# Designing a minibinder against a Chryseobacterium DUF6584 family protein

A binder at this site has to pair up with charges of both signs while also covering nonpolar surface. The target, a DUF6584 family protein from Chryseobacterium, presents basic Lys17, Lys18 and Arg25 and acidic Asp22, Asp52 and Glu53, along with aromatic Tyr45 and Phe50. A side chain that suits one of these residues can be a poor match for its neighbor.

Target sequence: MGTIFYRIEKDLKAGRKKKACDRLRNLINEFPDDLSLRDKLAQIYYDSGFKDEAGKFWILSEPQNFEMKEAIEMYRNSLSYSGNAILKDIVFRGDKTQLSEYAKNILKQLETDSFKKTKHIPDFKRKQREKGN

Starting design, a 70-residue minibinder: NDDDDDDDLAYNADIREKAFELYILAEDAKGRDPRKFRKYIRQLEKAAQDPHISRRLKYQIYAHIAELLQ

Computed backbone of the complex, before any changes:
Amino acid sequence: MGTIFYRIEKDLKAGRKKKACDRLRNLINEFPDDLSLRDKLAQIYYDSGFKDEAGKFWILSEPQNFEMKEAIEMYRNSLSYSGNAILKDIVFRGDKTQLSEYAKNILKQLETDSFKKTKHIPDFKRKQREKGN
Amino acid sequence: NDDDDDDDLAYNADIREKAFELYILAEDAKGRDPRKFRKYIRQLEKAAQDPHISRRLKYQIYAHIAELLQ
């Protein structure tokens, strides 16, 4: 974990944003419960002027400043505040029980809205590897 | 119906992500590789002209193109 963060910072200092983003996306896929990875990717999007996409990766994080608040609001607005669309877009694959209370409440709000409007709650939990039939 | 609207929103979000990737590729090529820069600008323009994205996203992509061309 420490070596990969060093490589990400090295890539960013060298102007290789795409490589840094690709590394972060791979880490998020591997460790979906670690919101700090999403926070780092969101900052790259925000610094690049893509506030909606920054909001996508900050949406489960309690806002610590106006930048985060603004980006999250822009993202939600861009998907018409649709819980179903947001859940389908963020594709959270992790274990919700490992999340902070804030993140759990956000997911619950999105799921509640999705069920109210569509009678479905998108489920992206990773498939169990064990096959018992 | 709400599911069709959400599929349109999902498509819009996919194009926004593609635009980000093209933007950072264009940013890296700017001043280094005029051929790649022009290629990525054209791809951004094509994304902006997609008939299925929102007007808001279209204008955002054009704003980014304008920044790159400064």
């Amino acid at each position: 974990m420490g070596t990969i963060f060093y490589r990400i910072e090295k890539d960013l200092k060298a102007g290789r944003k795409k490589k840094a983003c690709d590394r972060l996306r791979n880490l998020i896929n591997e460790f979906p419960d670690d919101l700090s990875l999403r926070d780092k990717l969101a900052q790259i999007y925000y610094d690049s002027g893509f506030k909606d996409e920054a909001g996508k990766f900050w949406i489960l994080s309690e806002p610590q400043n106006f930048e985060m608040k603004e980006a999250i609001e822009m993202y939600r607005n861009s998907l018409s505040y649709s819980g179903n669309a947001i859940l389908k877009d963020i594709v959270f694959r992790g274990d919700k029980t490992q999340l902070s209370e804030y993140a759990k409440n956000i997911l619950k709000q999105l799921e509640t809205d999705s069920f109210k409007k569509t009678k479905h709650i998108p489920d992206f939990k990773r498939k169990q590897r064990e096959k018992g039939n | 119906n709400d599911d069709d609207d959400d599929d349109d929103l999902a498509y819009n979000a996919d194009i926004r992500e593609k635009a980000f990737e093209l933007y950072i590729l264009a940013e890296d090529a700017k001043g280094r590789d005029p051929r790649k820069f022009r290629k990525y600008i054209r791809q951004l323009e094509k994304a902006a002209q997609d008939p299925h994205i929102s007007r808001r996203l279209k204008y955002q992509i054009y704003a980014h193109i304008a920044e790159l061309l400064q």

All structures and effects here are computed: a prediction, rather than an assay, settles each verdict.

The starting design meets the target mainly through helix 1, with support from helix 3. Every substitution is in the binder, and each mutant is made from and compared with the baseline, the best design up to that point.

## 1. Alanine in place of Glu27

Putting alanine in place of Glu27 is disfavored by the calculation. In the baseline, this helix 1 glutamate forms a salt bridge with target Lys17. Alanine has neither the charge nor the reach to do so, and the mutant cannot be placed on the target with confidence. The ion pair may help hold this end of the helix in position. Glu27 stays.

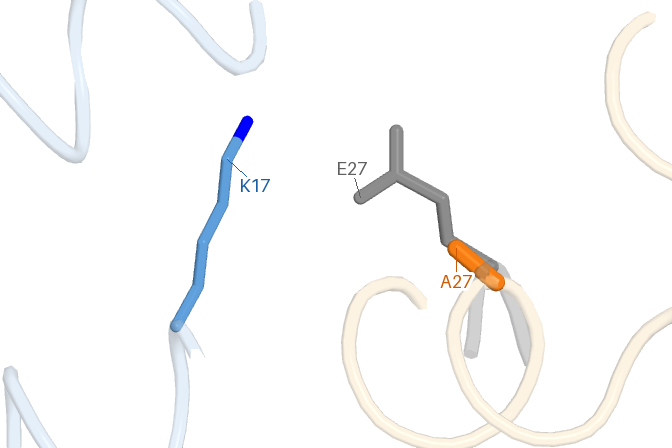
Alanine in place of binder Glu27 near target Lys17, with the old side chain in gray, the new one in orange and the target in blue. The close-ups each come from a single predicted structure, whose polar contacts are dashed; some don't hold up in repeat predictions, and the text doesn't count them.

## 2. Leucine in place of Glu17

With leucine in place of Glu17, the predicted effect is negative. This helix 1 glutamate makes a salt bridge with target Arg25 and a hydrogen bond to Tyr45, though it also sits near the like charge of target Glu53. Leucine removes that repulsion but can make neither polar interaction, and no reliable binding mode emerges. The glutamate seems to gain more than it pays, and it is retained.

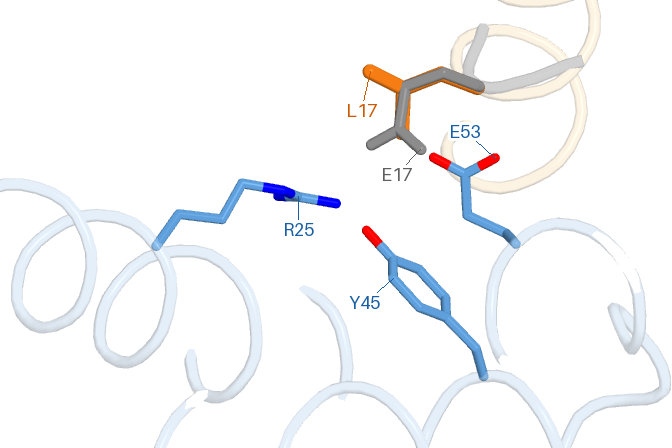
Leucine in place of binder Glu17, with target Arg25, Tyr45 and Glu53.

## 3. Alanine in place of Leu9, arginine in place of Glu17

The calculation disfavors the mutant with alanine in place of Leu9 and arginine in place of Glu17. Leu9, early in helix 1, rests against target Leu79 and Ala85, and alanine offers them much less nonpolar surface. Arginine at binder position 17 could in principle pair with target Glu53, but it would also face the positive Arg25. The modelled placement is uncertain, and either change could be responsible. Neither is kept.

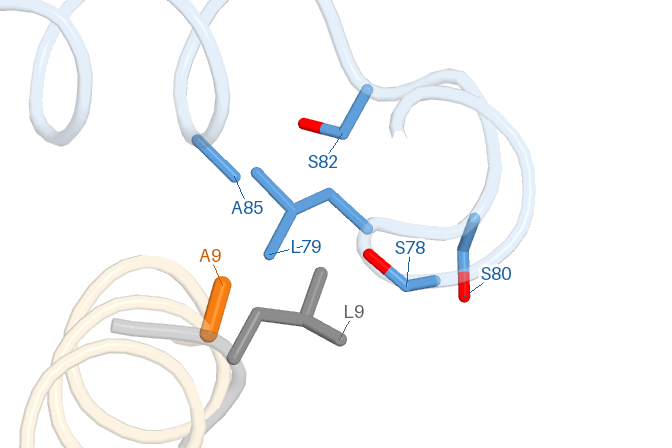
Alanine in place of binder Leu9, overlaid on the baseline pose, with target Ser78, Leu79, Ser80, Ser82 and Ala85.

## 4. Glutamate in place of Asp28, arginine in place of His52

Glutamate in place of Asp28, together with arginine in place of His52, has a positive predicted effect. Asp28 in helix 1 only grazes target Gly15, whereas glutamate, longer by one methylene, hydrogen-bonds to the backbone of target Lys17 and Lys18. Binder position 52 lies in a loop and has no persistent contact with the target as either residue. The added reach is a plausible explanation, although the paired change leaves the credit unassigned. Both substitutions enter the baseline.

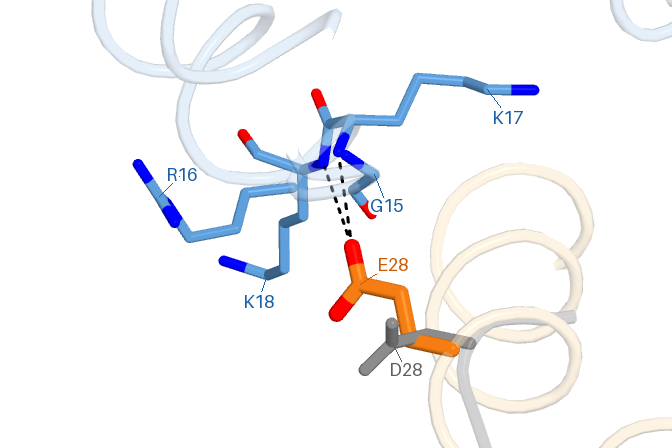
Glutamate in place of binder Asp28, with target Gly15, Arg16, Lys17 and Lys18.

## 5. Alanine in place of Glu28 and of Leu57

For alanine in place of both Glu28 and Leu57, the predicted effect is strongly negative. Alanine at position 28 has no side-chain acceptor for the backbone of target Lys17 and Lys18. Leu57 in helix 3 makes no lasting target contact, but shortening it might weaken the binder's own packing. The mutant has no dependable pose to help separate these possibilities, and the baseline stands.

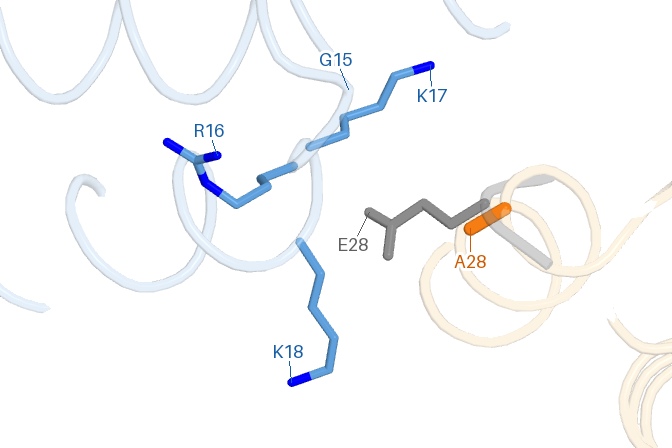
Alanine in place of binder Glu28, with target Gly15, Arg16, Lys17 and Lys18.

## 6. Leucine in place of Phe20

Leucine in place of Phe20 is disfavored by the calculation. The helix 1 phenylalanine lies against target Cys21, Tyr45 and Phe50. Leucine still meets Tyr45 and Phe50, but trades Cys21 for Glu53, a poorer partner for a hydrocarbon side chain.

The polar contacts shift too. Binder Arg16 leaves target Asp52 and pairs with Asp89, close to the positive Lys56, while binder Asp6 swaps its hydrogen bond to target Asn84 for a salt bridge with Lys88. The broad, flat ring probably seats the helix better than leucine does, and Phe20 remains.

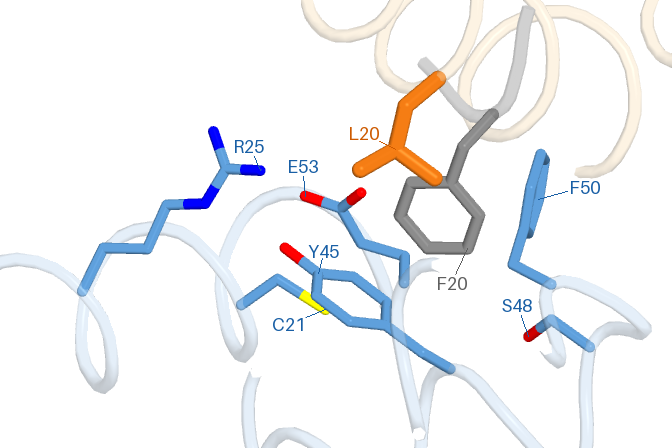
Leucine in place of binder Phe20, with target Cys21, Arg25, Tyr45, Ser48, Phe50 and Glu53.

## 7. Glycine in place of Glu27

The predicted effect of glycine in place of Glu27 is negative. The salt bridge to target Lys17 disappears with nothing to replace it, and farther away binder Arg16 and Arg56 lose their salt bridges to target Asp52. Glycine may also loosen the helix, but alanine, a good helix former, is disfavored here too, so the missing carboxylate is the likelier common cause. The substitution is dropped.

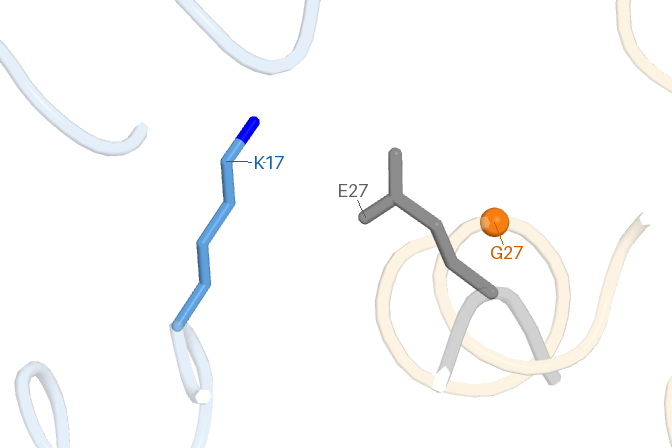
Glycine in place of binder Glu27, with target Lys17.

## 8. Valine in place of Ile24

Valine in place of Ile24 is strongly favored by the calculation. Both side chains pack from helix 1 against target Lys17 and Lys18, whose aliphatic stems can accommodate a nonpolar neighbor. Binder Glu28 meanwhile loses its hydrogen bonds to the backbone of those lysines, so these bonds appear dispensable. Valine, one carbon smaller, may let the helix settle more comfortably, but the contacts do not explain so large a gain. Val24 joins the baseline.

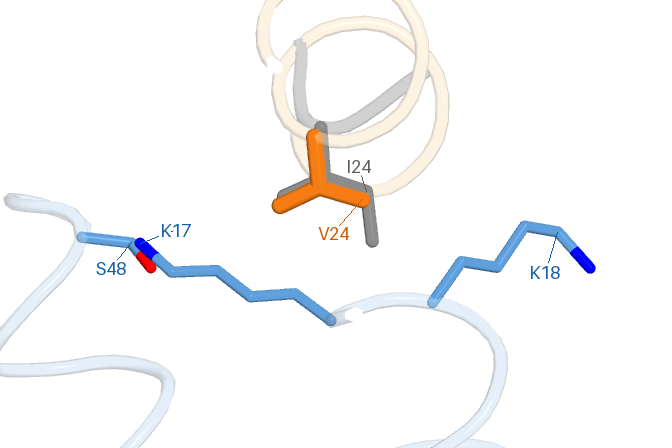
Valine in place of binder Ile24, with target Lys17, Lys18 and Ser48.

## 9. Isoleucine in place of Leu25, glutamine in place of Glu27

Combining isoleucine in place of Leu25 with glutamine in place of Glu27 has a large negative predicted effect. Isoleucine keeps leucine's contact with target Lys18, while glutamine reduces the salt bridge with target Lys17 to a hydrogen bond. Binder Glu28 regains a hydrogen bond to that lysine's backbone, which evidently does not compensate. The loss of charge fits the other results at position 27, though isoleucine's branching near the helix backbone could also contribute. Both substitutions are set aside.

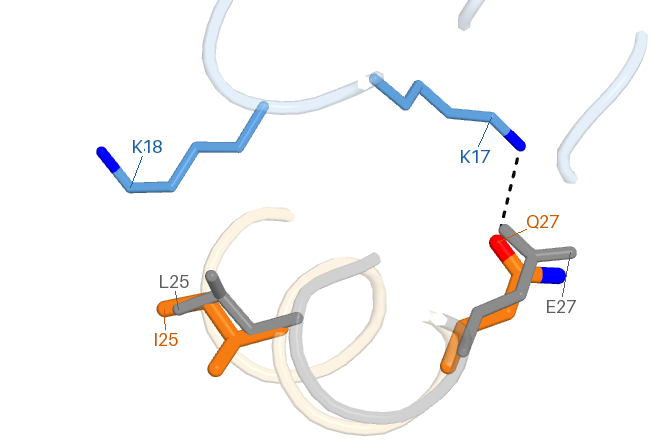
Isoleucine in place of binder Leu25 and glutamine in place of Glu27, with target Lys17 and Lys18.

## 10. Tyrosine in place of Glu17, histidine in place of Glu28

The calculation strongly disfavors tyrosine in place of Glu17 paired with histidine in place of Glu28. In this baseline, Glu17 pairs with target Arg25 and both touches and hydrogen-bonds to Tyr45, while Glu28 leans on target Arg16. The mutant exchanges these acids for bulkier, largely uncharged rings, and its position on the target becomes uncertain. Losing the partner for target Arg25 would be consistent with mutants 2 and 3, but histidine may share the blame. Both glutamates stay.

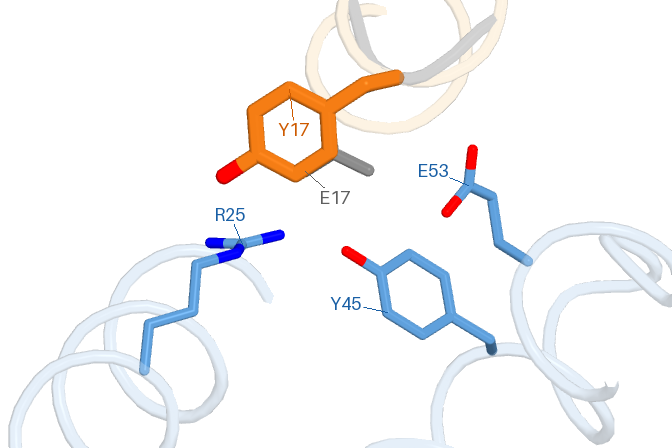
Tyrosine in place of binder Glu17, overlaid on the baseline pose, with target Arg25, Tyr45 and Glu53.

## 11. Asparagine in place of Tyr23

With asparagine in place of Tyr23, the predicted effect is strongly negative. The helix 1 tyrosine packs against target Phe50. Asparagine still touches that ring, but a small polar amide presumably covers it much less well than an aromatic side chain. Binder Glu28 also slips away from target Arg16. The baseline keeps Tyr23.

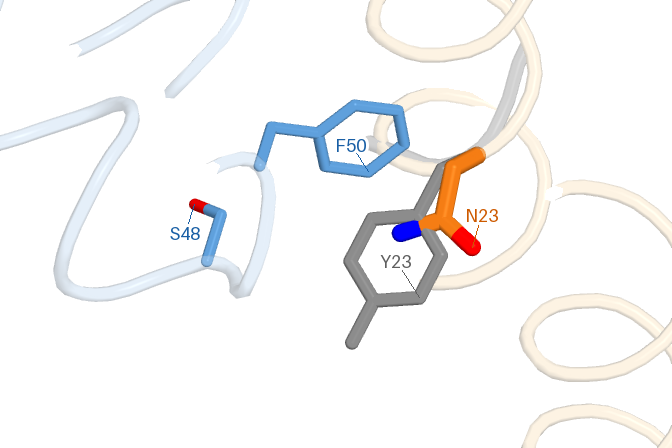
Asparagine in place of binder Tyr23, with target Ser48 and Phe50.

## 12. Glutamate in place of Asp6

Glutamate in place of Asp6 is essentially neutral in the calculation. Near the start of helix 1, either acid hydrogen-bonds to target Ser82 and Asn84. Aspartate also rests on target Ala85, whereas glutamate makes a hydrogen bond to its backbone. This polar edge seems to accept a carboxylate at either length, and Asp6 is left as it is.

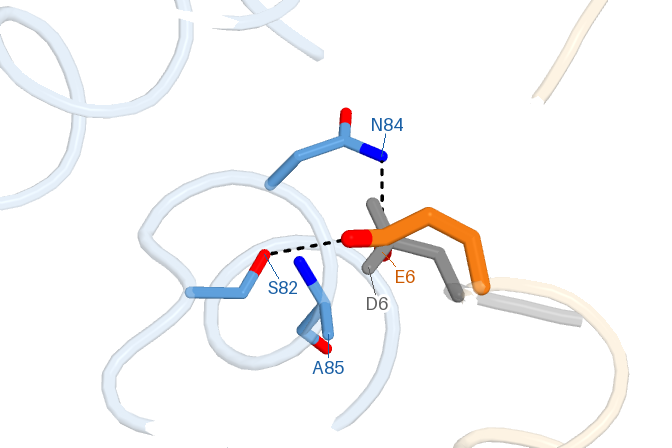
Glutamate in place of binder Asp6, with target Ser82, Asn84 and Ala85.

## 13. Methionine in place of Leu9, glutamate in place of Phe20

Methionine in place of Leu9 and glutamate in place of Phe20 are together strongly disfavored by the calculation. Methionine could plausibly take over leucine's nonpolar contact with target Leu79. Glutamate is the harsher change, bringing a charge to where the ring meets target Cys21, Tyr45 and Phe50, with acidic Glu53 nearby. That makes position 20 the likelier cause, although neither substitution is tested alone and no trustworthy pose is found. The baseline is unchanged.

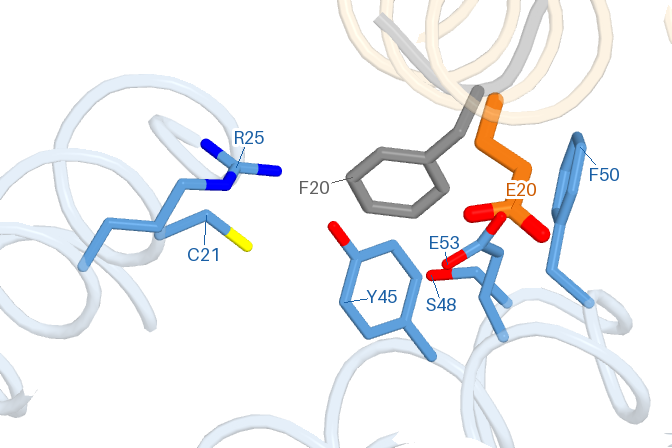
Glutamate in place of binder Phe20, overlaid on the baseline pose, with target Cys21, Arg25, Tyr45, Ser48, Phe50 and Glu53.

## 14. Methionine in place of Gln60

The calculation favors methionine in place of Gln60. From helix 3, glutamine hydrogen-bonds to target Asp52, while methionine packs against target Phe50. In addition, binder Phe20 now touches target Ser48, and binder His64 hydrogen-bonds to that serine's backbone. Covering more of the aromatic ring with a flexible, nonpolar side chain appears to be worth more than the hydrogen bond given up. Met60 is carried forward.

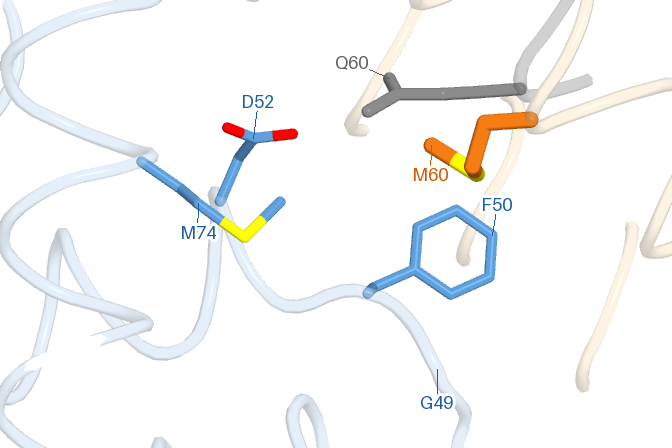
Methionine in place of binder Gln60, with target Gly49, Phe50, Asp52 and Met74.

## 15. Alanine in place of Glu28, tyrosine in place of His64

A large negative effect is predicted for alanine in place of Glu28 with tyrosine in place of His64. Glu28 lies against target Arg16, which alanine is probably too short to reach. His64 in helix 3 fits against target Gly49 and Phe50 and hydrogen-bonds to the backbone of Ser48, a geometry that the larger tyrosine may be unable to match. The mutant lacks a convincing pose, so the cost cannot be traced to either position. Neither substitution is adopted.

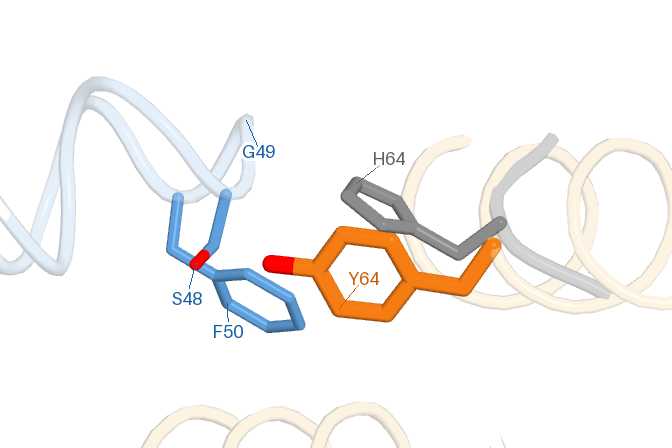
Tyrosine in place of binder His64, overlaid on the baseline pose, with target Ser48, Gly49 and Phe50.

## 16. Lysine in place of Arg52, glutamine in place of Met60

Lysine in place of Arg52, along with glutamine in place of Met60, is disfavored by the calculation. Neither basic residue in the binder's loop engages the target consistently. Glutamine returns to its hydrogen bond with target Asp52 and gives up Phe50, and the contacts of binder Phe20 and His64 with target Ser48 disappear. This mirrors mutant 14 and points to position 60, though a contribution from lysine cannot be excluded. Arg52 and Met60 remain.

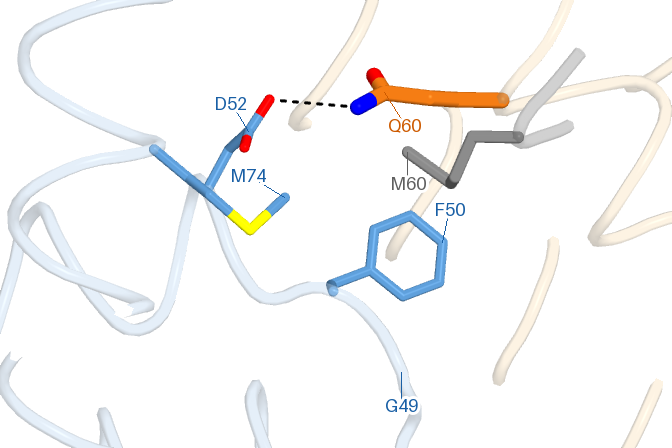
Glutamine in place of binder Met60, with target Gly49, Phe50, Asp52 and Met74.

## The resulting design

The best design overall is mutant 14, which differs from the start by Val24, Glu28, Arg52 and Met60. The calculation favors it strongly over the starting design, and its interface is predicted with confidence.

Final sequence: NDDDDDDDLAYNADIREKAFELYVLAEEAKGRDPRKFRKYIRQLEKAAQDPRISRRLKYMIYAHIAELLQ

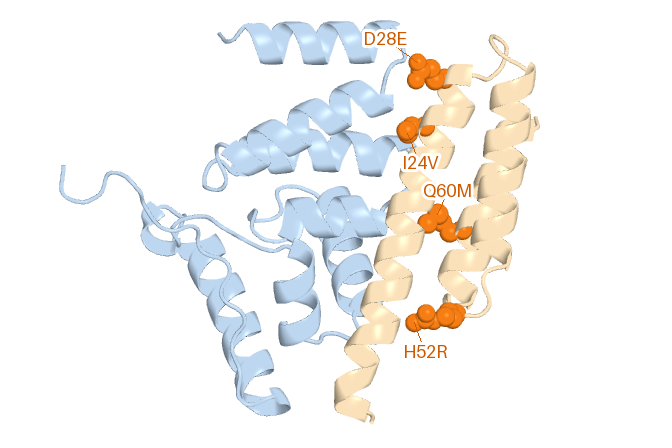
The whole final complex, with the target in pale blue, the binder in pale orange and the side chains that differ from the start as orange spheres.

## What this target wants from a binder

The predictions favor aromatic and nonpolar cover around target Phe50. Binder Phe20 spans that ring, Cys21 and Tyr45, with Tyr23 and Met60 closing in alongside and His64 meeting the target's Ser48 to Phe50 stretch. Against target Lys17 and Lys18, valine is preferred to isoleucine at binder position 24, with Leu25 beside it.

Around this patch, the predictions favor acids facing the target's bases: binder Glu17 for target Arg25 and Tyr45, and binder Glu27 for target Lys17. Binder Arg16 and Arg56 supply the opposite charge for target Glu53 and Asp52, respectively, though neither is varied here. The case for binder Leu9, Leu25, Glu28 and His64 rests on paired substitutions and is less certain. Binder position 6 tolerates either acid.

On the computed evidence, the changes to avoid are removing the carboxylate at binder position 17 or 27, replacing the rings at 20 and 23 with smaller or polar side chains, and trading nonpolar contact at 60 for a hydrogen bond.